The starting design was a nanobody against an MmcQ-like protein, sitting on its target mainly through CDR2 and CDR3.

Target: MNIQQLYEFCLSKKAVTEHFPFDEDTLVFKVGGKMFCLTSLKEWEKGTPALNLKGDPEKNEELRAEYEAINPGFHMNKTYWNTVDFNGDVSDKMMLELINHSYELIYKGLTKKLRDEIEKEAN

Starting nanobody: QLQLVESGGGLVQAGGSMRLSCAASRNVDSFVVGWHRQAPGKQRELVAKILFRLTAYADSVKGRFTISRDNTKNTVYLQMNSLKVEDTAVYYCAATDLDLKKTYWGQGTQVTVSS

Computed backbone of the complex, before any changes:
């Protein structure tokens, strides 16, 4: 999966926007003003692309035990966030599933007002 | 192969404006396209970059410079306003293909800001 495919996939989800909120390098996708997917463009340039994705703490422990490419989130809360490498034992299909799960977790954590506004605009 | 050709440089008085153009020989929509500059005796530095709809700027040019693109012309622009003598440099266009991990450079265009 390349940067354009990642970009298109994230933006295909309801109410997603892209940002550089920290610096000139960290591409961040948000829903309802909250991050669900982060990636370093410098790491893409080096050939070591990775995503920071939110997950459930217990599932995160299971994933990190099972997959070499899944590690505690770099510069993120390590209980809730993983760093997932593209060049390892996580397939593109699984990467898309992890992105979806991160999006759903952030979406469910939004206020009911924000969720209702998003659903109204998507319809 | 990708070729980049810069144009629009020259001499301008401090406080003036100038627009640089970077014409690409093919589509660069999914490339990180940026403007870099190198003053005499200094290291080359990033000035501005664009990827998709996202832009980023060096602190020294924020609020004065604007990067934009016209994908129908495969061209990226740098609008430079409120120019300072410190902006004097050779300005280079660069385009990075993140999939091939390769950066293509133009030959540069001179910008000289006189007081």

Residues are numbered sequentially along each chain, not by an antibody scheme. In the binder's CDR2, Phe52 lay against the target's first helix, Arg53 formed a salt bridge with target Glu18, and Lys49 hydrogen-bonded to the backbone of target Glu24. CDR3 reached target Asn2 and Ile3 and the helical patch around Trp44 and Glu45. Every structure and binding effect described here came from a predictive model's assessment of the interface, not from measurement.

## Trial 1: Asp99Met

Binder Asp99, in CDR3, rested against target Asn2 and was mutated to methionine. Predicted affinity decreased sharply. The variant could not be placed reliably, so any reason is tentative, but a short polar side chain may suit this spot beside the target's N-terminus.

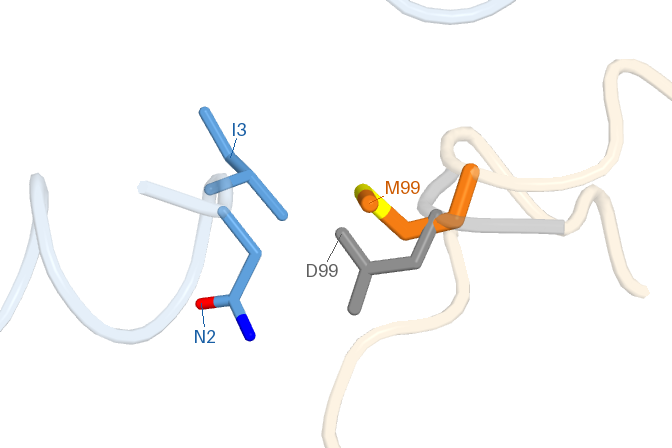
Asp99Met near target Asn2 and Ile3, with the old side chain gray, the new one orange and target residues blue. Each close-up shows one of several predicted models, with close polar atoms joined by dashes; the text follows the consensus of the predictions, so the two can differ.

## Trial 2: Asp99Tyr

The same aspartate beside target Asn2 became tyrosine. This variant greatly underperformed the parent, the best design so far, in silico, and its binding mode was uncertain. Both replacements added bulk and removed a negative charge, and either could have mattered.

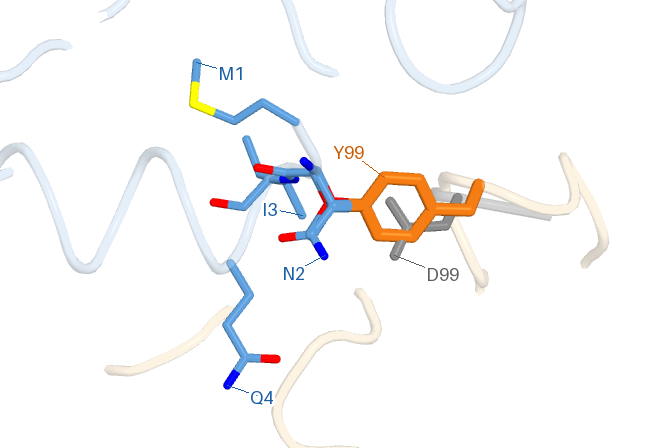
Asp99Tyr with target Met1, Asn2, Ile3 and Gln4.

## Trial 3: Leu51Ser and Thr96Ser

Serine replaced both binder Leu51, which touched target Leu41, and binder Thr96, which touched target Glu45. The result was a much poorer predicted binder with no dependable placement. Each mutation removed nonpolar surface that probably helped packing, but their effects could not be separated.

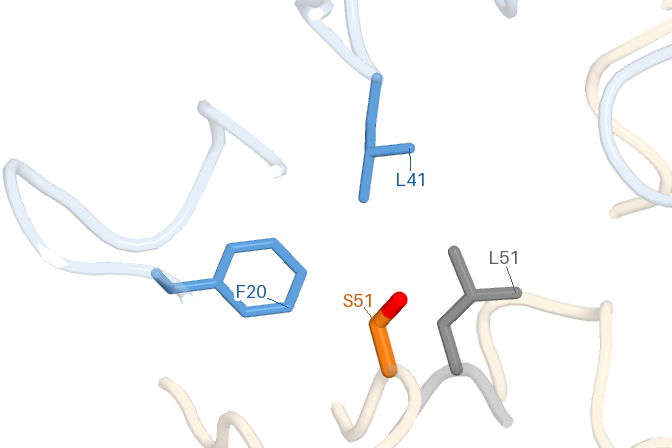
Leu51Ser with target Phe20 and Leu41.

## Trial 4: Lys101Arg

Lys101 in CDR3, lying against target Glu45 and Gly47, was changed to arginine. Predicted affinity increased, and the variant became the parent. Arginine kept those contacts, also packed against target Lys46, and hydrogen-bonded to that residue's backbone. Its broad guanidinium group probably suited the exposed carbonyls at this helix end while preserving the positive charge.

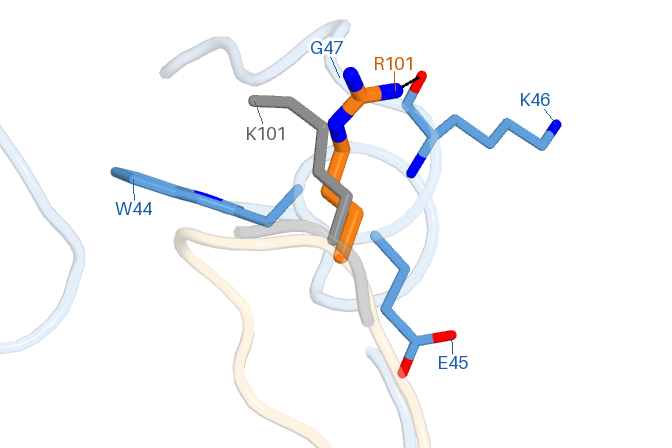
Lys101Arg with target Trp44, Glu45, Lys46 and Gly47.

## Trial 5: Ala56Trp and Leu98Tyr

Binder Ala56, touching target Phe20 and Glu24, became tryptophan, while binder Leu98, touching target Ile3, Trp44 and Glu45, became tyrosine. The pair was predicted to stabilize the complex, and both were carried forward.

Each ring kept its predecessor's partners, with Trp56 adding target Asp23 and Tyr98 adding target Leu41. Elsewhere, binder Leu46 met target Glu24 and binder Thr103 hydrogen-bonded to target Glu45, while Phe52 lost its packing against target Ile3, as did Arg101 against target Lys46. The larger rings plausibly covered more surface, though neither can be credited alone.

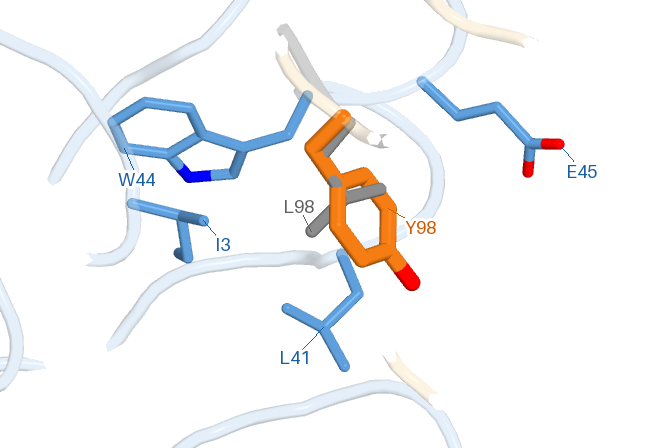
Leu98Tyr with target Ile3, Leu41, Trp44 and Glu45.

## Trial 6: Trp56Arg

The binder's new Trp56, spread across target Phe20, Asp23 and Glu24, was mutated to arginine. Predicted affinity fell steeply, and no trustworthy arrangement emerged. A positive charge might seem a natural match for this acidic loop, but packing by the broad indole ring apparently mattered more.

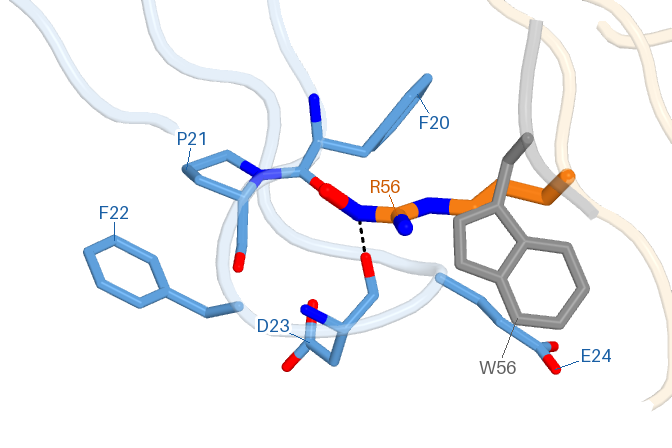
Trp56Arg with the target stretch from Phe20 to Glu24.

## Trial 7: Phe52Val

Valine replaced binder Phe52, which now rested on target Gln4 and Tyr7. The variant underperformed the parent in silico. Valine retained only Tyr7, and although binder Leu51 also settled against that residue, binder Arg53 lost its packing and salt bridge with target Glu18. The phenyl ring may both cover the helix and help position its neighbor.

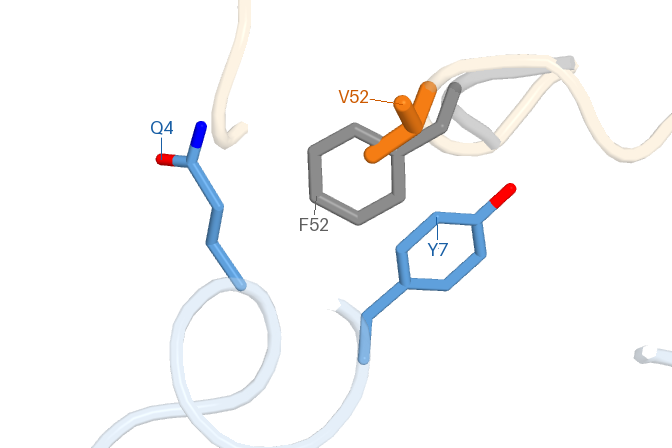
Phe52Val with target Gln4 and Tyr7.

## Trial 8: Ser30Lys

Ser30 in CDR1, in contact with target Gln4, became lysine. Predicted affinity was essentially unchanged, so the parent stayed. Lysine kept the contact and added a hydrogen bond to Gln4. At an interface edge, such a bond probably gains little over bonding to water.

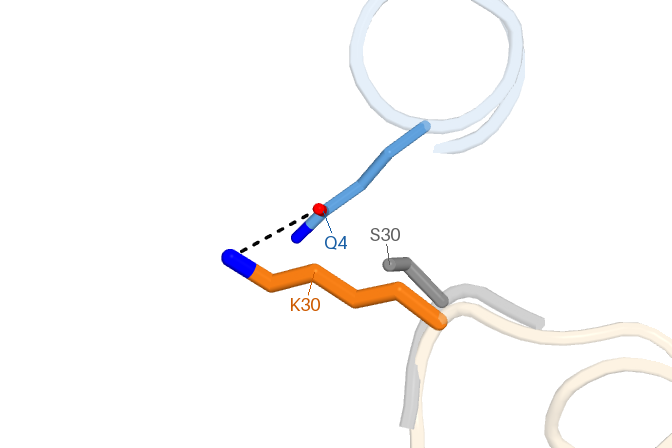
Ser30Lys with target Gln4.

## Trial 9: Phe52Tyr and Arg101Gly

Binder Phe52, on target Gln4 and Tyr7, became tyrosine, and binder Arg101, engaging target Glu45, Gly47 and the Lys46 backbone, became glycine. Together they were predicted to destabilize the complex severely, leaving its geometry unresolved. Deleting the arginine side chain and loosening CDR3 is a plausible cause, but the added hydroxyl could also have contributed.

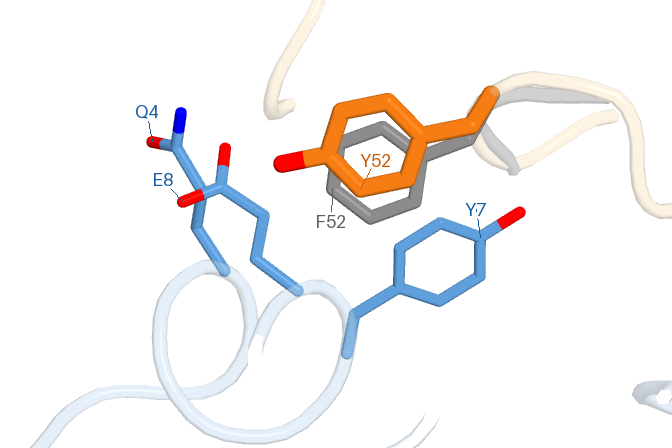
Phe52Tyr with target Gln4, Tyr7 and Glu8.

## Trial 10: Leu51Val

Binder Leu51, which in this parent only grazed target Tyr7 and Leu27, was shortened to valine. This gave a far poorer predicted binder that could not be positioned with confidence. Such light contacts do not explain so large a loss. Leucine may instead support the shape of CDR2, which would also fit trial 3.

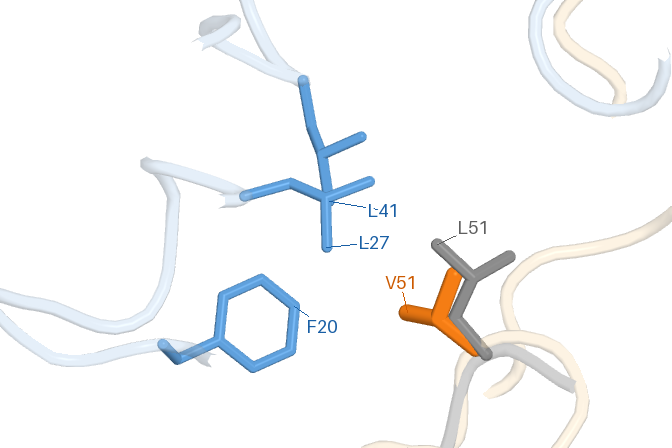
Leu51Val with target Phe20, Leu27 and Leu41.

## Trial 11: Tyr98Glu

Glutamate replaced binder Tyr98, which nestled among target Ile3, Leu41, Trp44 and Glu45. A large decrease in predicted affinity followed, with no reliable model of the complex. Glutamate was probably doubly unsuitable, bringing a charge into a mostly hydrophobic patch and facing another acid.

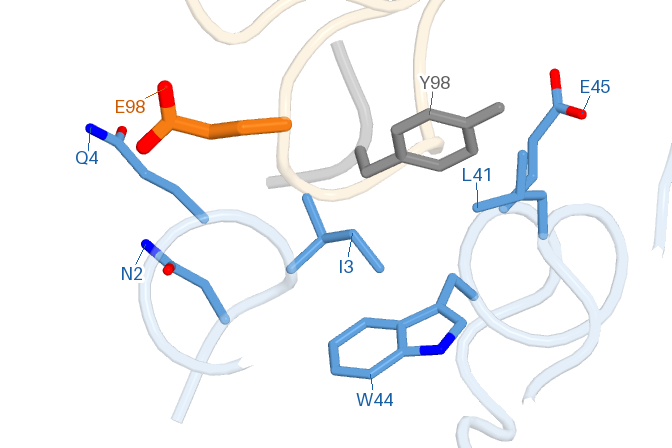
Tyr98Glu, laid onto the parent's pose, with target residues including Ile3, Leu41, Trp44 and Glu45.

## Trial 12: Leu54Ala

Leu54 in CDR2, lying along target Glu18, His19 and Phe20, was trimmed to alanine. The variant outperformed the parent in silico by a wide margin and replaced it.

Alanine kept the same partners. Around it, binder Leu51 gained target Phe20, and binder Phe52 reached target Ile3 and Glu18, although the hydrogen bond from Thr103 to target Glu45 disappeared. Leucine's bulk had probably kept CDR2 from settling closely against the target strand.

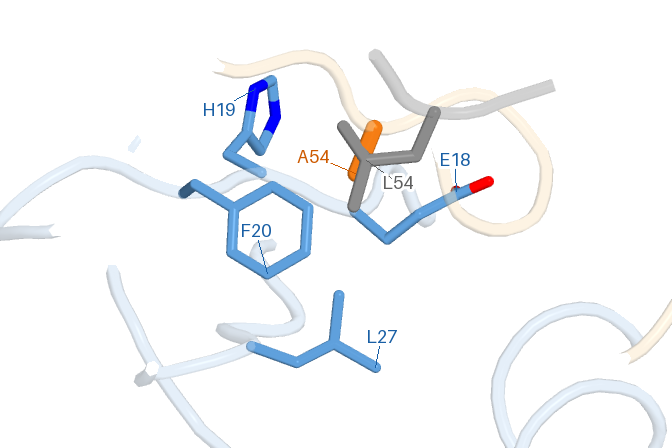
Leu54Ala with target Glu18, His19, Phe20 and Leu27.

## Trial 13: Trp56Ser

Binder Trp56, still covering target Phe20, Asp23 and Glu24, became serine. The mutation was predicted to destabilize the complex greatly. Serine touched only Phe20, and binder Tyr98 lost target Ile3. Taken with trial 6, this suggested that the site favors a large ring over a small or flexible polar side chain.

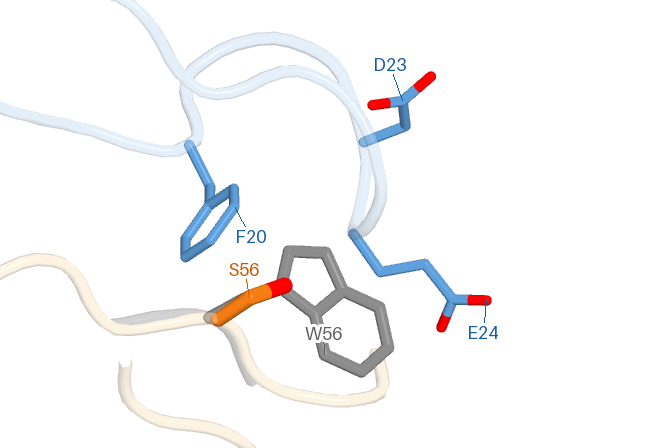
Trp56Ser with target Phe20, Asp23 and Glu24.

## Trial 14: Arg53Lys

Lysine replaced binder Arg53, which hydrogen-bonded to the backbone of target Val16 and held target Glu18 through packing, a salt bridge and a hydrogen bond from its own backbone. Predicted affinity decreased. Only the backbone bond to Glu18 survived. The charge was unchanged, so arginine's reach and forked tip were probably what engaged both partners.

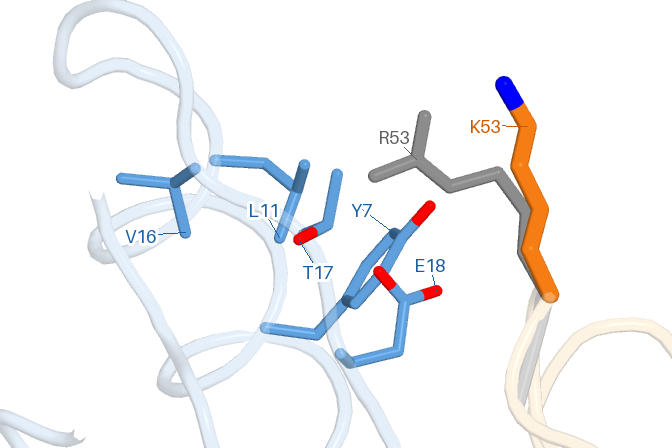
Arg53Lys with target Tyr7, Leu11, Val16, Thr17 and Glu18.

## Trial 15: Arg101His

Binder Arg101, which in this parent lay against target Glu45, Lys46 and Gly47 and bonded to the Lys46 backbone, became histidine. The variant was a poorer predicted binder. Histidine hydrogen-bonded to the backbones of target Trp44 and Glu45 but packed only against Glu45. These new bonds apparently did not make up for a shorter, mostly uncharged side chain.

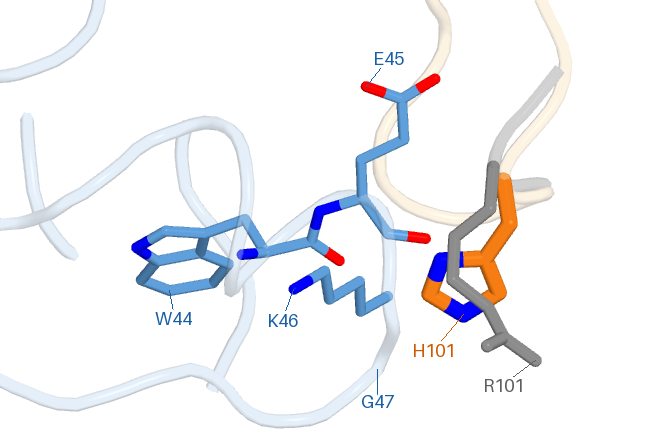
Arg101His with target Trp44, Glu45, Lys46 and Gly47.

## Trial 16: Arg53Lys and Asp99Asn

Binder Arg53, the partner of target Val16 and Glu18, again became lysine, while binder Asp99, beside target Asn2, became asparagine. The pair underperformed the parent in silico. Lys53 kept only its backbone bond to Glu18, Asn99 still touched Asn2, and binder Phe52 lost target Ile3. Given trial 14, lysine could account for the decline, leaving asparagine's own effect unclear.

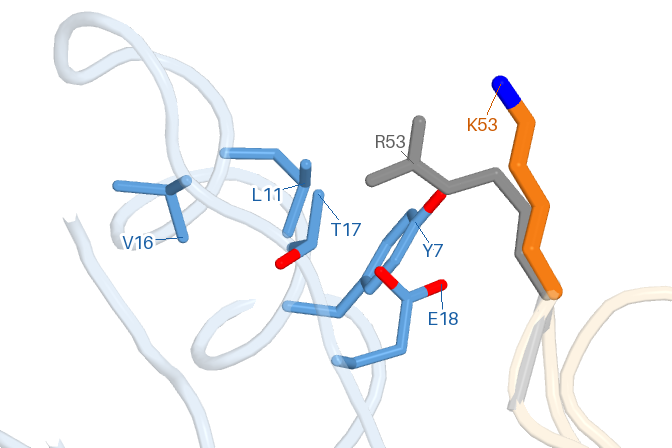
Arg53Lys in the double mutant, with target Tyr7, Leu11, Val16, Thr17 and Glu18.

## The final design

The best design came from trial 12 and carried Leu54Ala, Ala56Trp, Leu98Tyr and Lys101Arg. It was a far better predicted binder than the start, with a confidently modelled interface.

Final nanobody: QLQLVESGGGLVQAGGSMRLSCAASRNVDSFVVGWHRQAPGKQRELVAKILFRATWYADSVKGRFTISRDNTKNTVYLQMNSLKVEDTAVYYCAATDYDLRKTYWGQGTQVTVSS

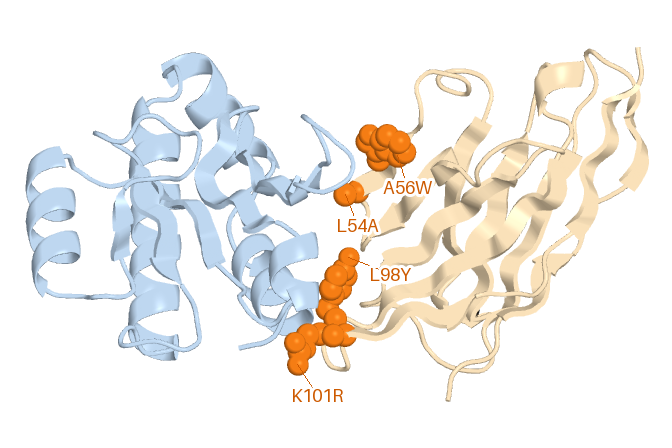
The whole final complex, with the target pale blue, the binder pale orange and side chains that differ from the start as orange spheres.

In CDR2, the predictions favored phenylalanine at 52 against the target's first helix, arginine at 53 for target Val16 and Glu18, a small alanine at 54 along the strand, and tryptophan at 56 over target Phe20 and the acidic loop. In CDR3, they favored tyrosine at 98, gained together with Trp56, on the hydrophobic patch around target Trp44, and arginine at 101 at the nearby helix end. Binder Leu51 and Asp99 were best retained, while position 30 tolerated lysine.

The predictions argued against shrinking binder positions 51, 52 or 56, placing arginine at 56 or an acid at 98, adding bulk at 99, and swapping either interface arginine for a shorter side chain. Overall, they favored a close fit of shape more consistently than a matching charge or an extra hydrogen bond.